Mutating a minibinder against a DUF302 protein

The target is a DUF302 domain-containing protein from Rhodocyclales. Its binding site combines a helical face with neighboring strands, offering both greasy and acidic side chains.

Target sequence: MEHRIESSQAQAEICFQFEAFAQRLGFTVLAVHDLGESMLRRGRAFDEAGVVYSLVSWPVVDVLLEHDPALVSCLPWRFAVYTRAGVSWLSFQPLQVPADTPPRLQGLLATVEEKLLQLADGLR

The starting 91-residue minibinder, which meets this site mainly through its own strands: MPPAESVDVAVRLANGRLHGYVRFHLPGAKKPINRYKRADVDDPDAPTPLVLVAGDNRVDIEAVGNVATIRFADRVREVTIEGEVRLRIDR

Structure prediction before any mutation:
Amino acid sequence: MEHRIESSQAQAEICFQFEAFAQRLGFTVLAVHDLGESMLRRGRAFDEAGVVYSLVSWPVVDVLLEHDPALVSCLPWRFAVYTRAGVSWLSFQPLQVPADTPPRLQGLLATVEEKLLQLADGLR
Amino acid sequence: MPPAESVDVAVRLANGRLHGYVRFHLPGAKKPINRYKRADVDDPDAPTPLVLVAGDNRVDIEAVGNVATIRFADRVREVTIEGEVRLRIDR
């Protein structure tokens, strides 16, 4: 289920802090997709900010891919930092894995979801 | 957009990346305009630039090693980045 959390901080300040907060919670930022800036570079009018972070927790990724390499198609986690009507928002979803994924792996993924909630709470 | 009367600048250097955050304070405005940029540091002995822009206002950040040079209007500040540094520059 998608989580959407309002933040009182400016979106740019959230982005400035993001990697440090993510790193403290055990995440590695693999990529930053500034889609708002991309819209402007494409010549489109776009008055909002929109950044998507691609995140991994390497210990969790190690376990998932050792179990089944096909799970690579479910990775990485995505965390969005954006504005809507001038208000900053944080959003993410739990990793979407096949329903037959073993319960122990689903438990591990639930722990990652808890860490993502902590990340969002720290950036509120 | 009028010329900003001051800026707040934050610079972070970590994990081979330079992060820049600027708040542009415009005359008579209730809220600043916020901008963020990042760049990979390919060679720490060479300059790594960041440019943050709001209309015709700009802040130039240039890092060599852990030393940043920050330019706003006709002002220049040189600061050491010990993880993160924040400063205000008045026009």

All structures and binding effects here are computed, and none has been measured. Mutations are always in the binder, and each round builds on and is compared with the best design so far, initially the starting one.

Round 1. Binding affinity following valine 11 to tyrosine, tyrosine 21 to lysine and glutamate 84 to tyrosine is predicted to be far lower. Strand residue Tyr21 originally lies against target Ala12, Glu13 and Phe16; loop residue Glu84 also meets Phe16, while Val11 only grazes it. The variant has no reliable pose, possibly because lysine replaces a flat packing surface.

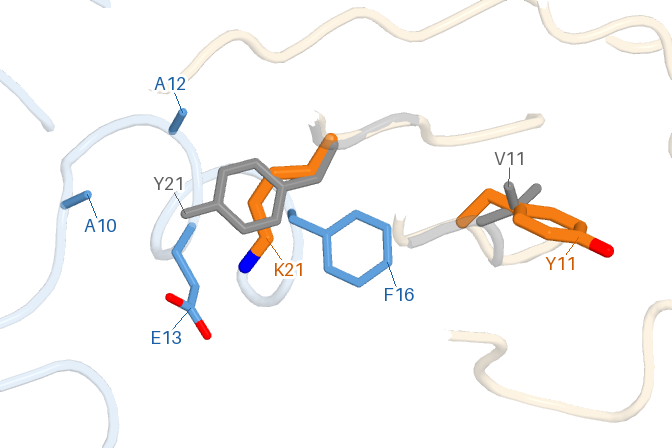
Lys21 and Tyr11, overlaid on the earlier pose near target Ala12, Glu13 and Phe16, with old side chains gray, new ones orange and target residues blue. These views use one predicted model apiece and draw its polar contacts as dashes; the discussion ignores those that don't recur across predictions.

Round 2. With alanine 10 to aspartate, arginine 12 to threonine and asparagine 34 to valine, the binder is expected to bind much less avidly. Ala10 and Arg12, on the first strand, originally rest on target Phe16, and Asn34 on target Ala10. No dependable complex emerges; pressing aspartate's charge against a phenyl ring is one plausible cost.

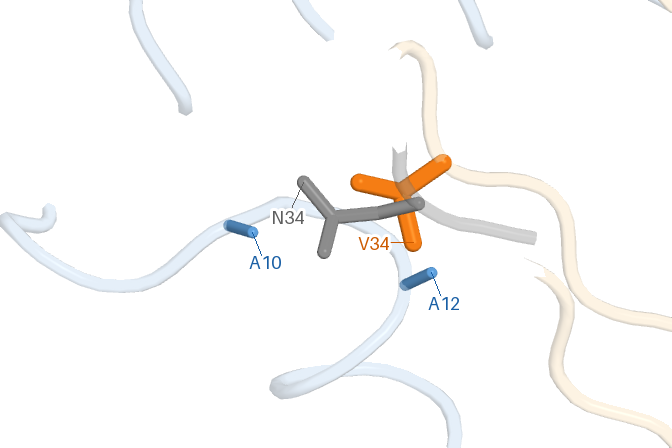
Asparagine 34 to valine, beside target Ala10 and Ala12.

Round 3. The arginine 17 to histidine, tyrosine 36 to isoleucine variant's predicted affinity falls sharply. Arg17, on the second strand, had a salt bridge with target Glu19, and Tyr36, on the third, covered target Ala12, Cys15 and Phe16. The new pose is uncertain, but histidine is usually neutral and isoleucine offers less surface than a ring.

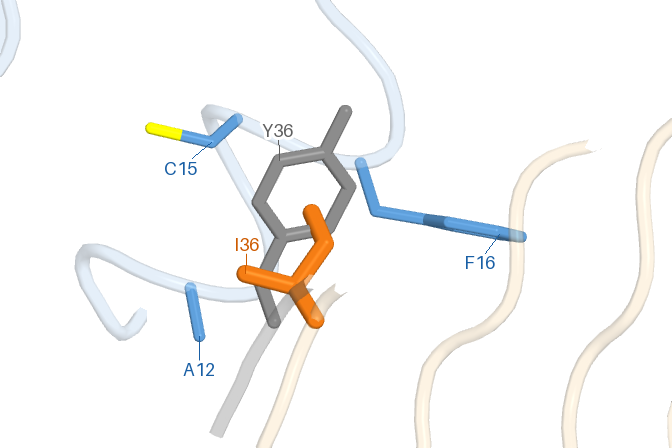
Tyrosine 36 to isoleucine, with target Ala12, Cys15 and Phe16.

Round 4. Assuming the binder acquires arginine 12 to glutamine, asparagine 15 to glutamine and lysine 37 to phenylalanine, the modelled complex is much less stable. Beyond Arg12's packing, this disturbs loop residue Asn15, hydrogen-bonded to target Gln23, and Lys37, paired with target Glu37. Phenylalanine cannot make that salt bridge, though no trustworthy pose shows what happens instead.

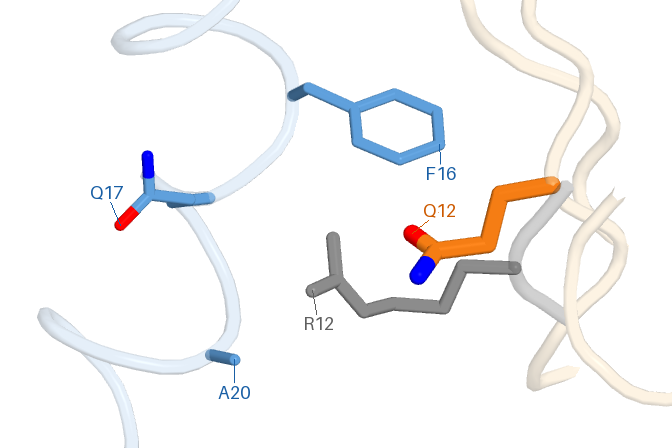
Arginine 12 to glutamine, near target Phe16, Gln17 and Ala20.

Round 5. Computed affinity after alanine 10 to valine, histidine 19 to phenylalanine and arginine 38 to valine turns out far lower. Ala10 and His19 originally meet target Phe16, His19 also meets target Glu19, and Arg38 reaches target Val32. The binder's placement becomes unclear, so added greasiness alone does not seem enough.

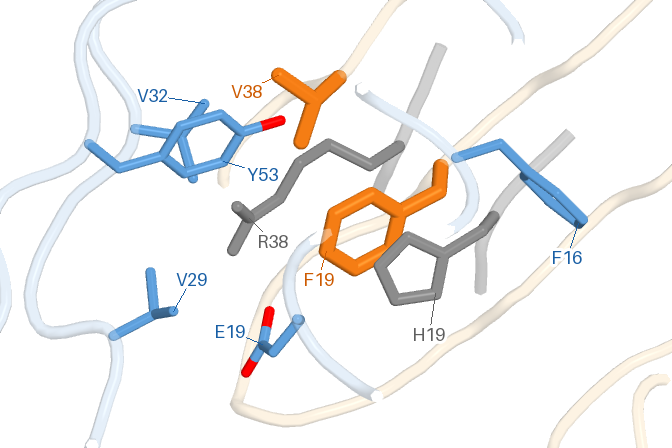
Val38 and Phe19, with target Phe16, Glu19 and Val32.

Round 6. With tyrosine 36 to methionine and arginine 38 to asparagine, the binder may well bind far less avidly, according to the prediction. No convincing pose results. Flexible methionine may cover target Cys15 and Phe16 less well than a ring, and asparagine may fall short of target Val32.

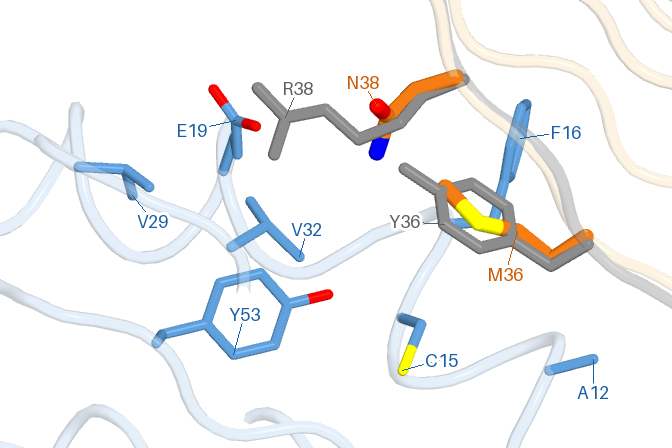
Met36 and Asn38, with target Cys15, Phe16 and Val32.

Round 7. The variant carrying alanine 10 to isoleucine, arginine 12 to tyrosine and tyrosine 21 to phenylalanine loses predicted affinity. All three original residues border target Phe16. Enlarging Ala10 could crowd that ring, but with the pose unresolved this remains a guess.

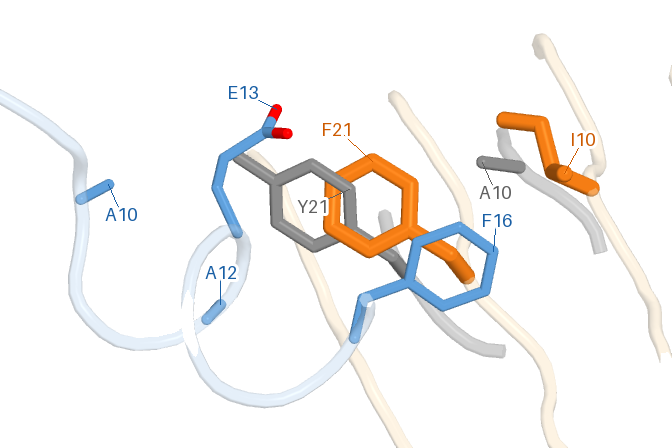
Phe21 and Ile10, around target Ala12, Glu13 and Phe16.

Round 8. Given glycine 20 to alanine and arginine 38 to glutamine, the complex is expected to be less stable. Strand residue Gly20 only brushed target Phe16, while Arg38 leaned on target Val32. The variant finds no clear placement; glutamine's shorter reach and missing charge may contribute.

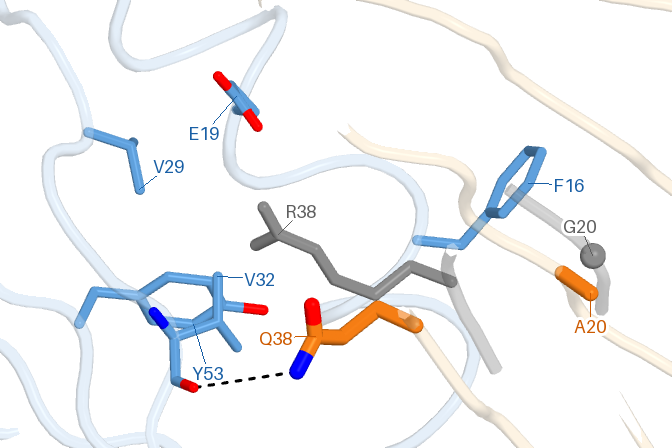
Gln38 and Ala20, with target Phe16, Glu19 and Val32.

Round 9. Affinity following arginine 12 to leucine and asparagine 34 to tryptophan is predicted to be lower. The old side chains met target Phe16 and Ala10, respectively. Tryptophan may be too bulky there, although the model is too uncertain to show a clash.

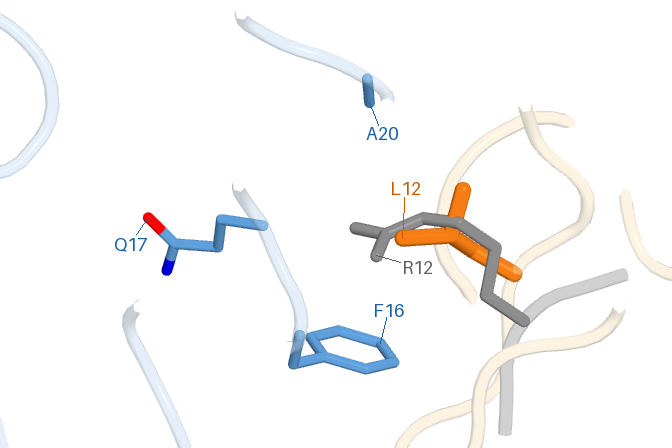
Arginine 12 to leucine, near target Phe16 and Ala20.

Round 10. With tyrosine 21 to phenylalanine and arginine 86 to glutamate, the binder is expected to bind less avidly. Phe21 keeps tyrosine's packing, but position 86, on the last strand, loses its salt bridge to target Glu13. Facing acid with acid is the likelier culprit. Elsewhere, Lys37's salt bridge disappears, Asn15 switches from target Gln23 to Glu19, and Arg12 reaches target Ala20.

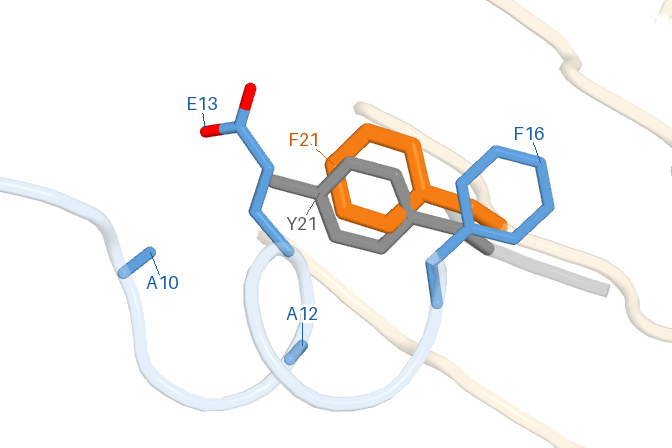
Tyrosine 21 to phenylalanine, against target Ala12, Glu13 and Phe16.

Round 11. The alanine 10 to leucine, arginine 17 to lysine, tyrosine 21 to glutamine variant's computed affinity drops steeply. No reliable pose remains. Lysine keeps the charge that paired with target Glu19, but added bulk at 10 and the missing ring at 21 could both upset packing around target Phe16.

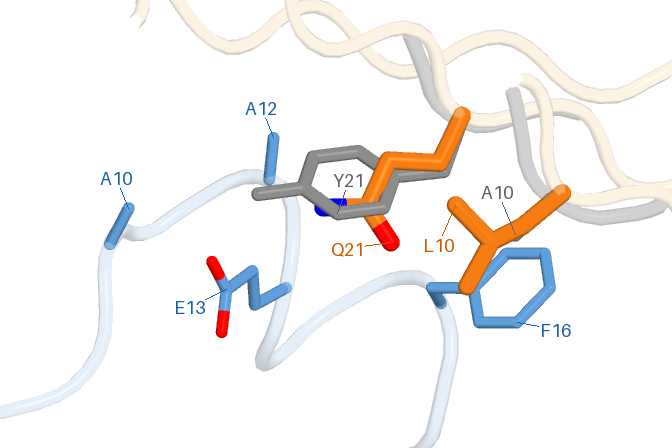
Gln21 and Leu10, around target Ala12, Glu13 and Phe16.

Round 12. Assuming arginine 38 to tyrosine and glutamate 84 to tyrosine, the predicted complex is less stable. The original chains touched target Val32 and Phe16, respectively. Rings might seem suited to such greasy partners, and the uncertain pose leaves the loss unexplained.

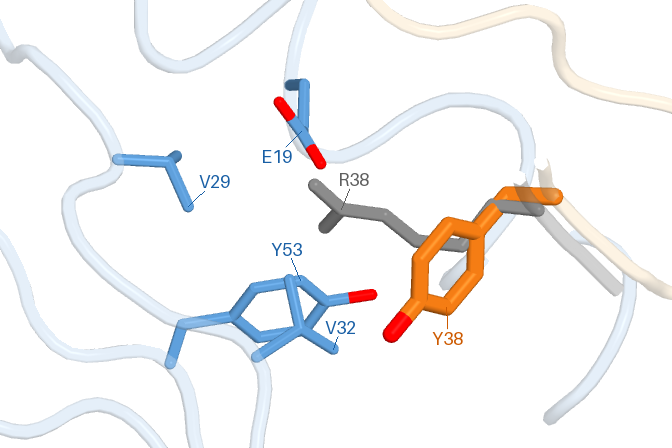
Arginine 38 to tyrosine, near target Glu19, Val32 and Tyr53.

Round 13. Affinity after histidine 19 to isoleucine, tyrosine 21 to lysine and lysine 37 to serine turns out far lower in the model. Two rings beside target Phe16 go, as does the charge facing target Glu37. Either loss could explain why no dependable pose appears.

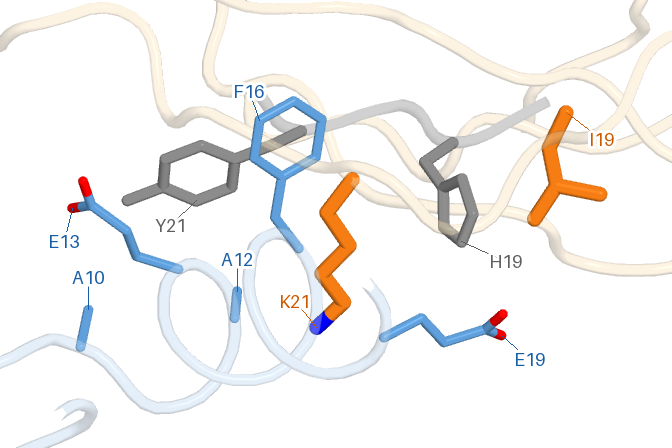
Lys21 and Ile19, overlaid on the earlier pose near target Glu13, Phe16 and Glu19.

Round 14. With alanine 14 to leucine, tyrosine 36 to tryptophan and lysine 37 to arginine, the binder is predicted to bind far more avidly. Where Ala14 made no lasting contact, Leu14 reaches from the first strand to target Glu19 and Ala20. Trp36 keeps tyrosine's partners and adds target Val51, while Arg37 preserves the salt bridge to target Glu37. Asn15 gains a hydrogen bond to Glu19 as His19 stops packing there. Broader nonpolar coverage probably helps, though no mutation is tested alone. All three carry forward.

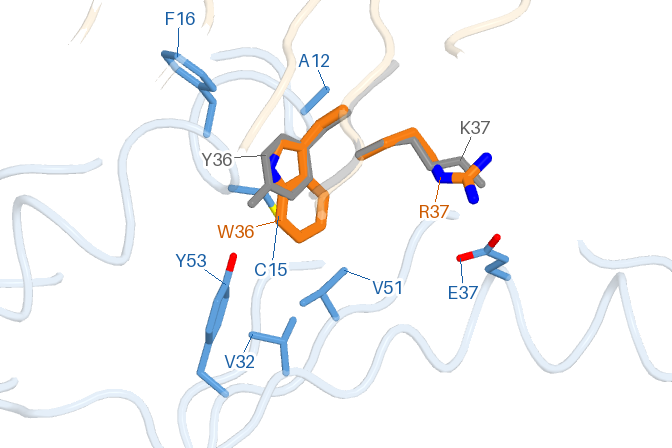
Trp36 and Arg37, with target Cys15, Phe16, Glu37 and Val51.

Round 15. The asparagine 15 to threonine, arginine 17 to lysine, asparagine 34 to methionine variant's predicted affinity decreases greatly. Thr15 loses asparagine's hydrogen bonds to target Glu19 and Gln23. Lys17 merely skims Glu19, whereas arginine formed a salt bridge and bonded to target Val29's backbone. Met34 still meets target Ala10, and His19 and Arg38 pick up Glu19, apparently without compensating. Charge alone seems insufficient at 17.

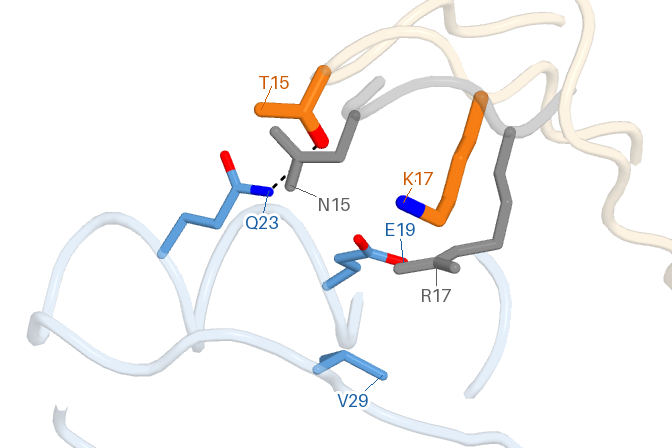
Thr15 and Lys17, with target Glu19, Gln23 and Val29.

Round 16. If the binder acquires arginine 12 to histidine, arginine 17 to glutamine and arginine 38 to valine, the modelled complex becomes much less stable. His12 stays on target Phe16 and bonds to its backbone. However, Gln17 loses the links to target Glu19 and Val29, Val38 lets go of target Val32, and Arg37's salt bridge breaks. That points toward positions 17 and 38.

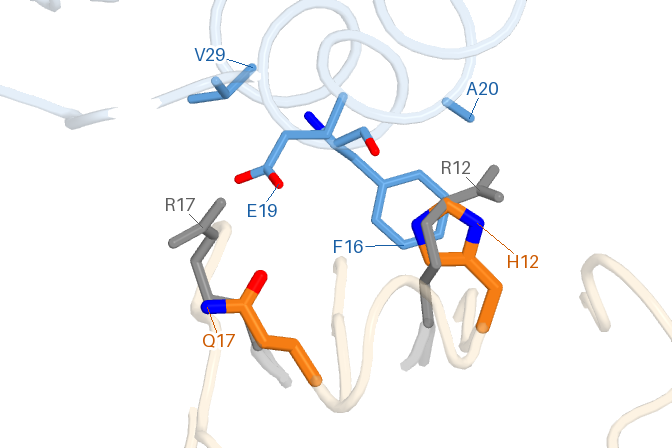
His12 and Gln17, with target Phe16, Glu19 and Val29.

Round 17. Affinity following arginine 12 to tyrosine and arginine 35 to methionine is computed to be far lower. Arg12 lay on target Phe16, while strand residue Arg35 hardly met target Ala12. No credible pose emerges, and these modest contacts do not explain so large a loss.

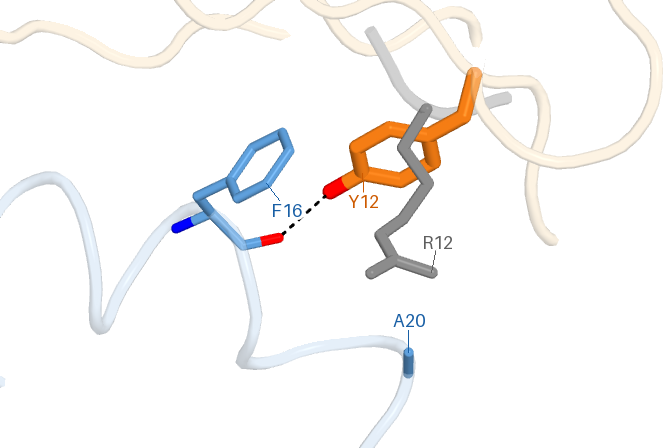
Arginine 12 to tyrosine, near target Phe16 and Ala20.

Round 18. With aspartate 8 to leucine, asparagine 34 to proline and valine 85 to glutamine, the binder is expected to bind more avidly. Pro34 keeps target Ala10 and adds target Ala12, perhaps because its compact ring suits these small residues. Strand positions 8 and 85 have no persistent target contact before or after. Arg12 and Asn15 gain bonds to the backbones of target Phe16 and Val29, respectively, and Arg38 pairs with target Glu37, while Asn15 releases target Gln23. All three mutations are kept.

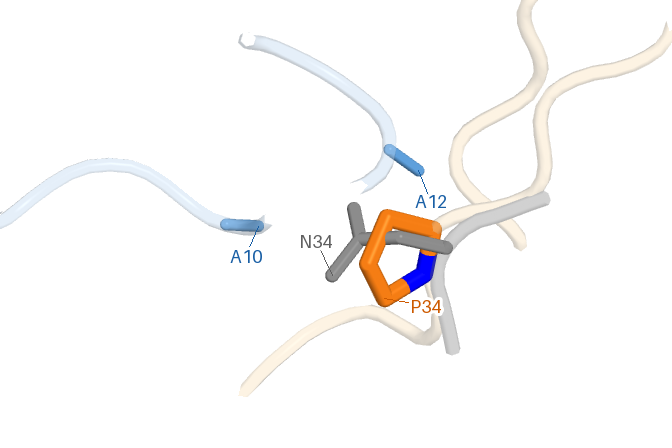
Asparagine 34 to proline, beside target Ala10 and Ala12.

Round 19. The arginine 12 to asparagine, threonine 48 to valine variant's predicted affinity increases. Asn12 stays on target Phe16 but gives up arginine's backbone bond and its contact with target Ala20. Strand position 48 remains off the interface, while Arg17 gains packing on target Val32. The contacts do not clearly explain the improvement. Both mutations are kept.

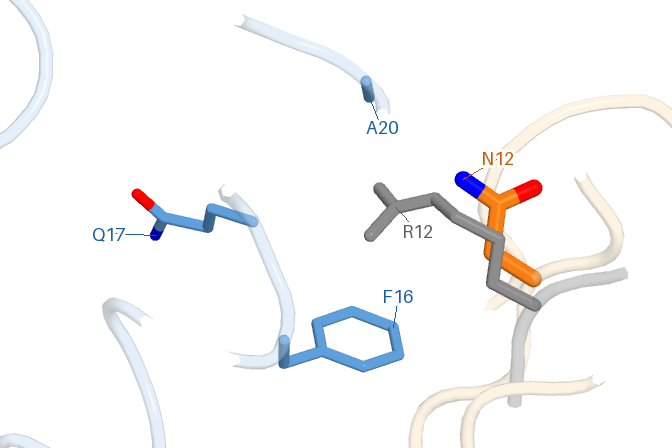
Arginine 12 to asparagine, near target Phe16 and Ala20.

The best design combines rounds 14, 18 and 19. It has a confidently modelled interface and is predicted to bind far better than the start.

Final sequence: MPPAESVLVAVNLLNGRLHGYVRFHLPGAKKPIPRWRRADVDDPDAPVPLVLVAGDNRVDIEAVGNVATIRFADRVREVTIEGEQRLRIDR

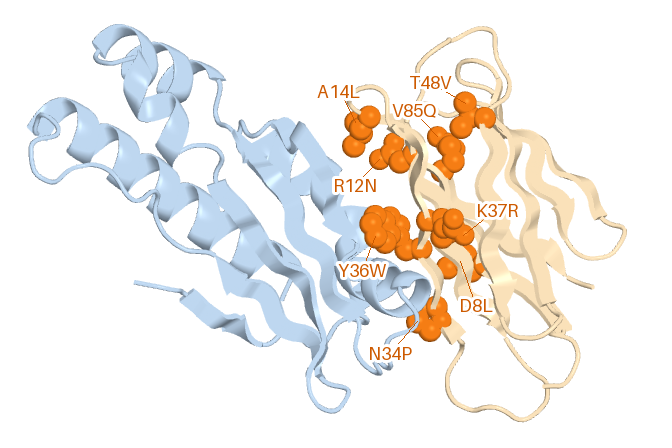
The final complex, with the target pale blue, the binder pale orange and side chains changed from the start as orange spheres.

So what does this target want? The predictions favor surrounding its Phe16 with a small binder Ala10 and rings at 19, 21 and 36, with Trp36 extending to target Val32 and Val51. Leu14 covers target Ala20, and compact Pro34 meets target Ala10.

Around that patch, they favor arginines facing the target's acids: Arg17 at Glu19, Arg23 and Arg86 at Glu13, and Arg38 at Asp34 and Glu37. Binder Asn15 joins Arg17 in bonding to target Glu19 and the Val29 backbone. Position 12 need not be charged, and Arg37's salt bridge is absent from the final model.

The predictions argue against enlarging Ala10, removing those rings, replacing Arg17 or Arg38, or putting an acid at 86. Since every round changes several residues, these preferences are inferences from combinations.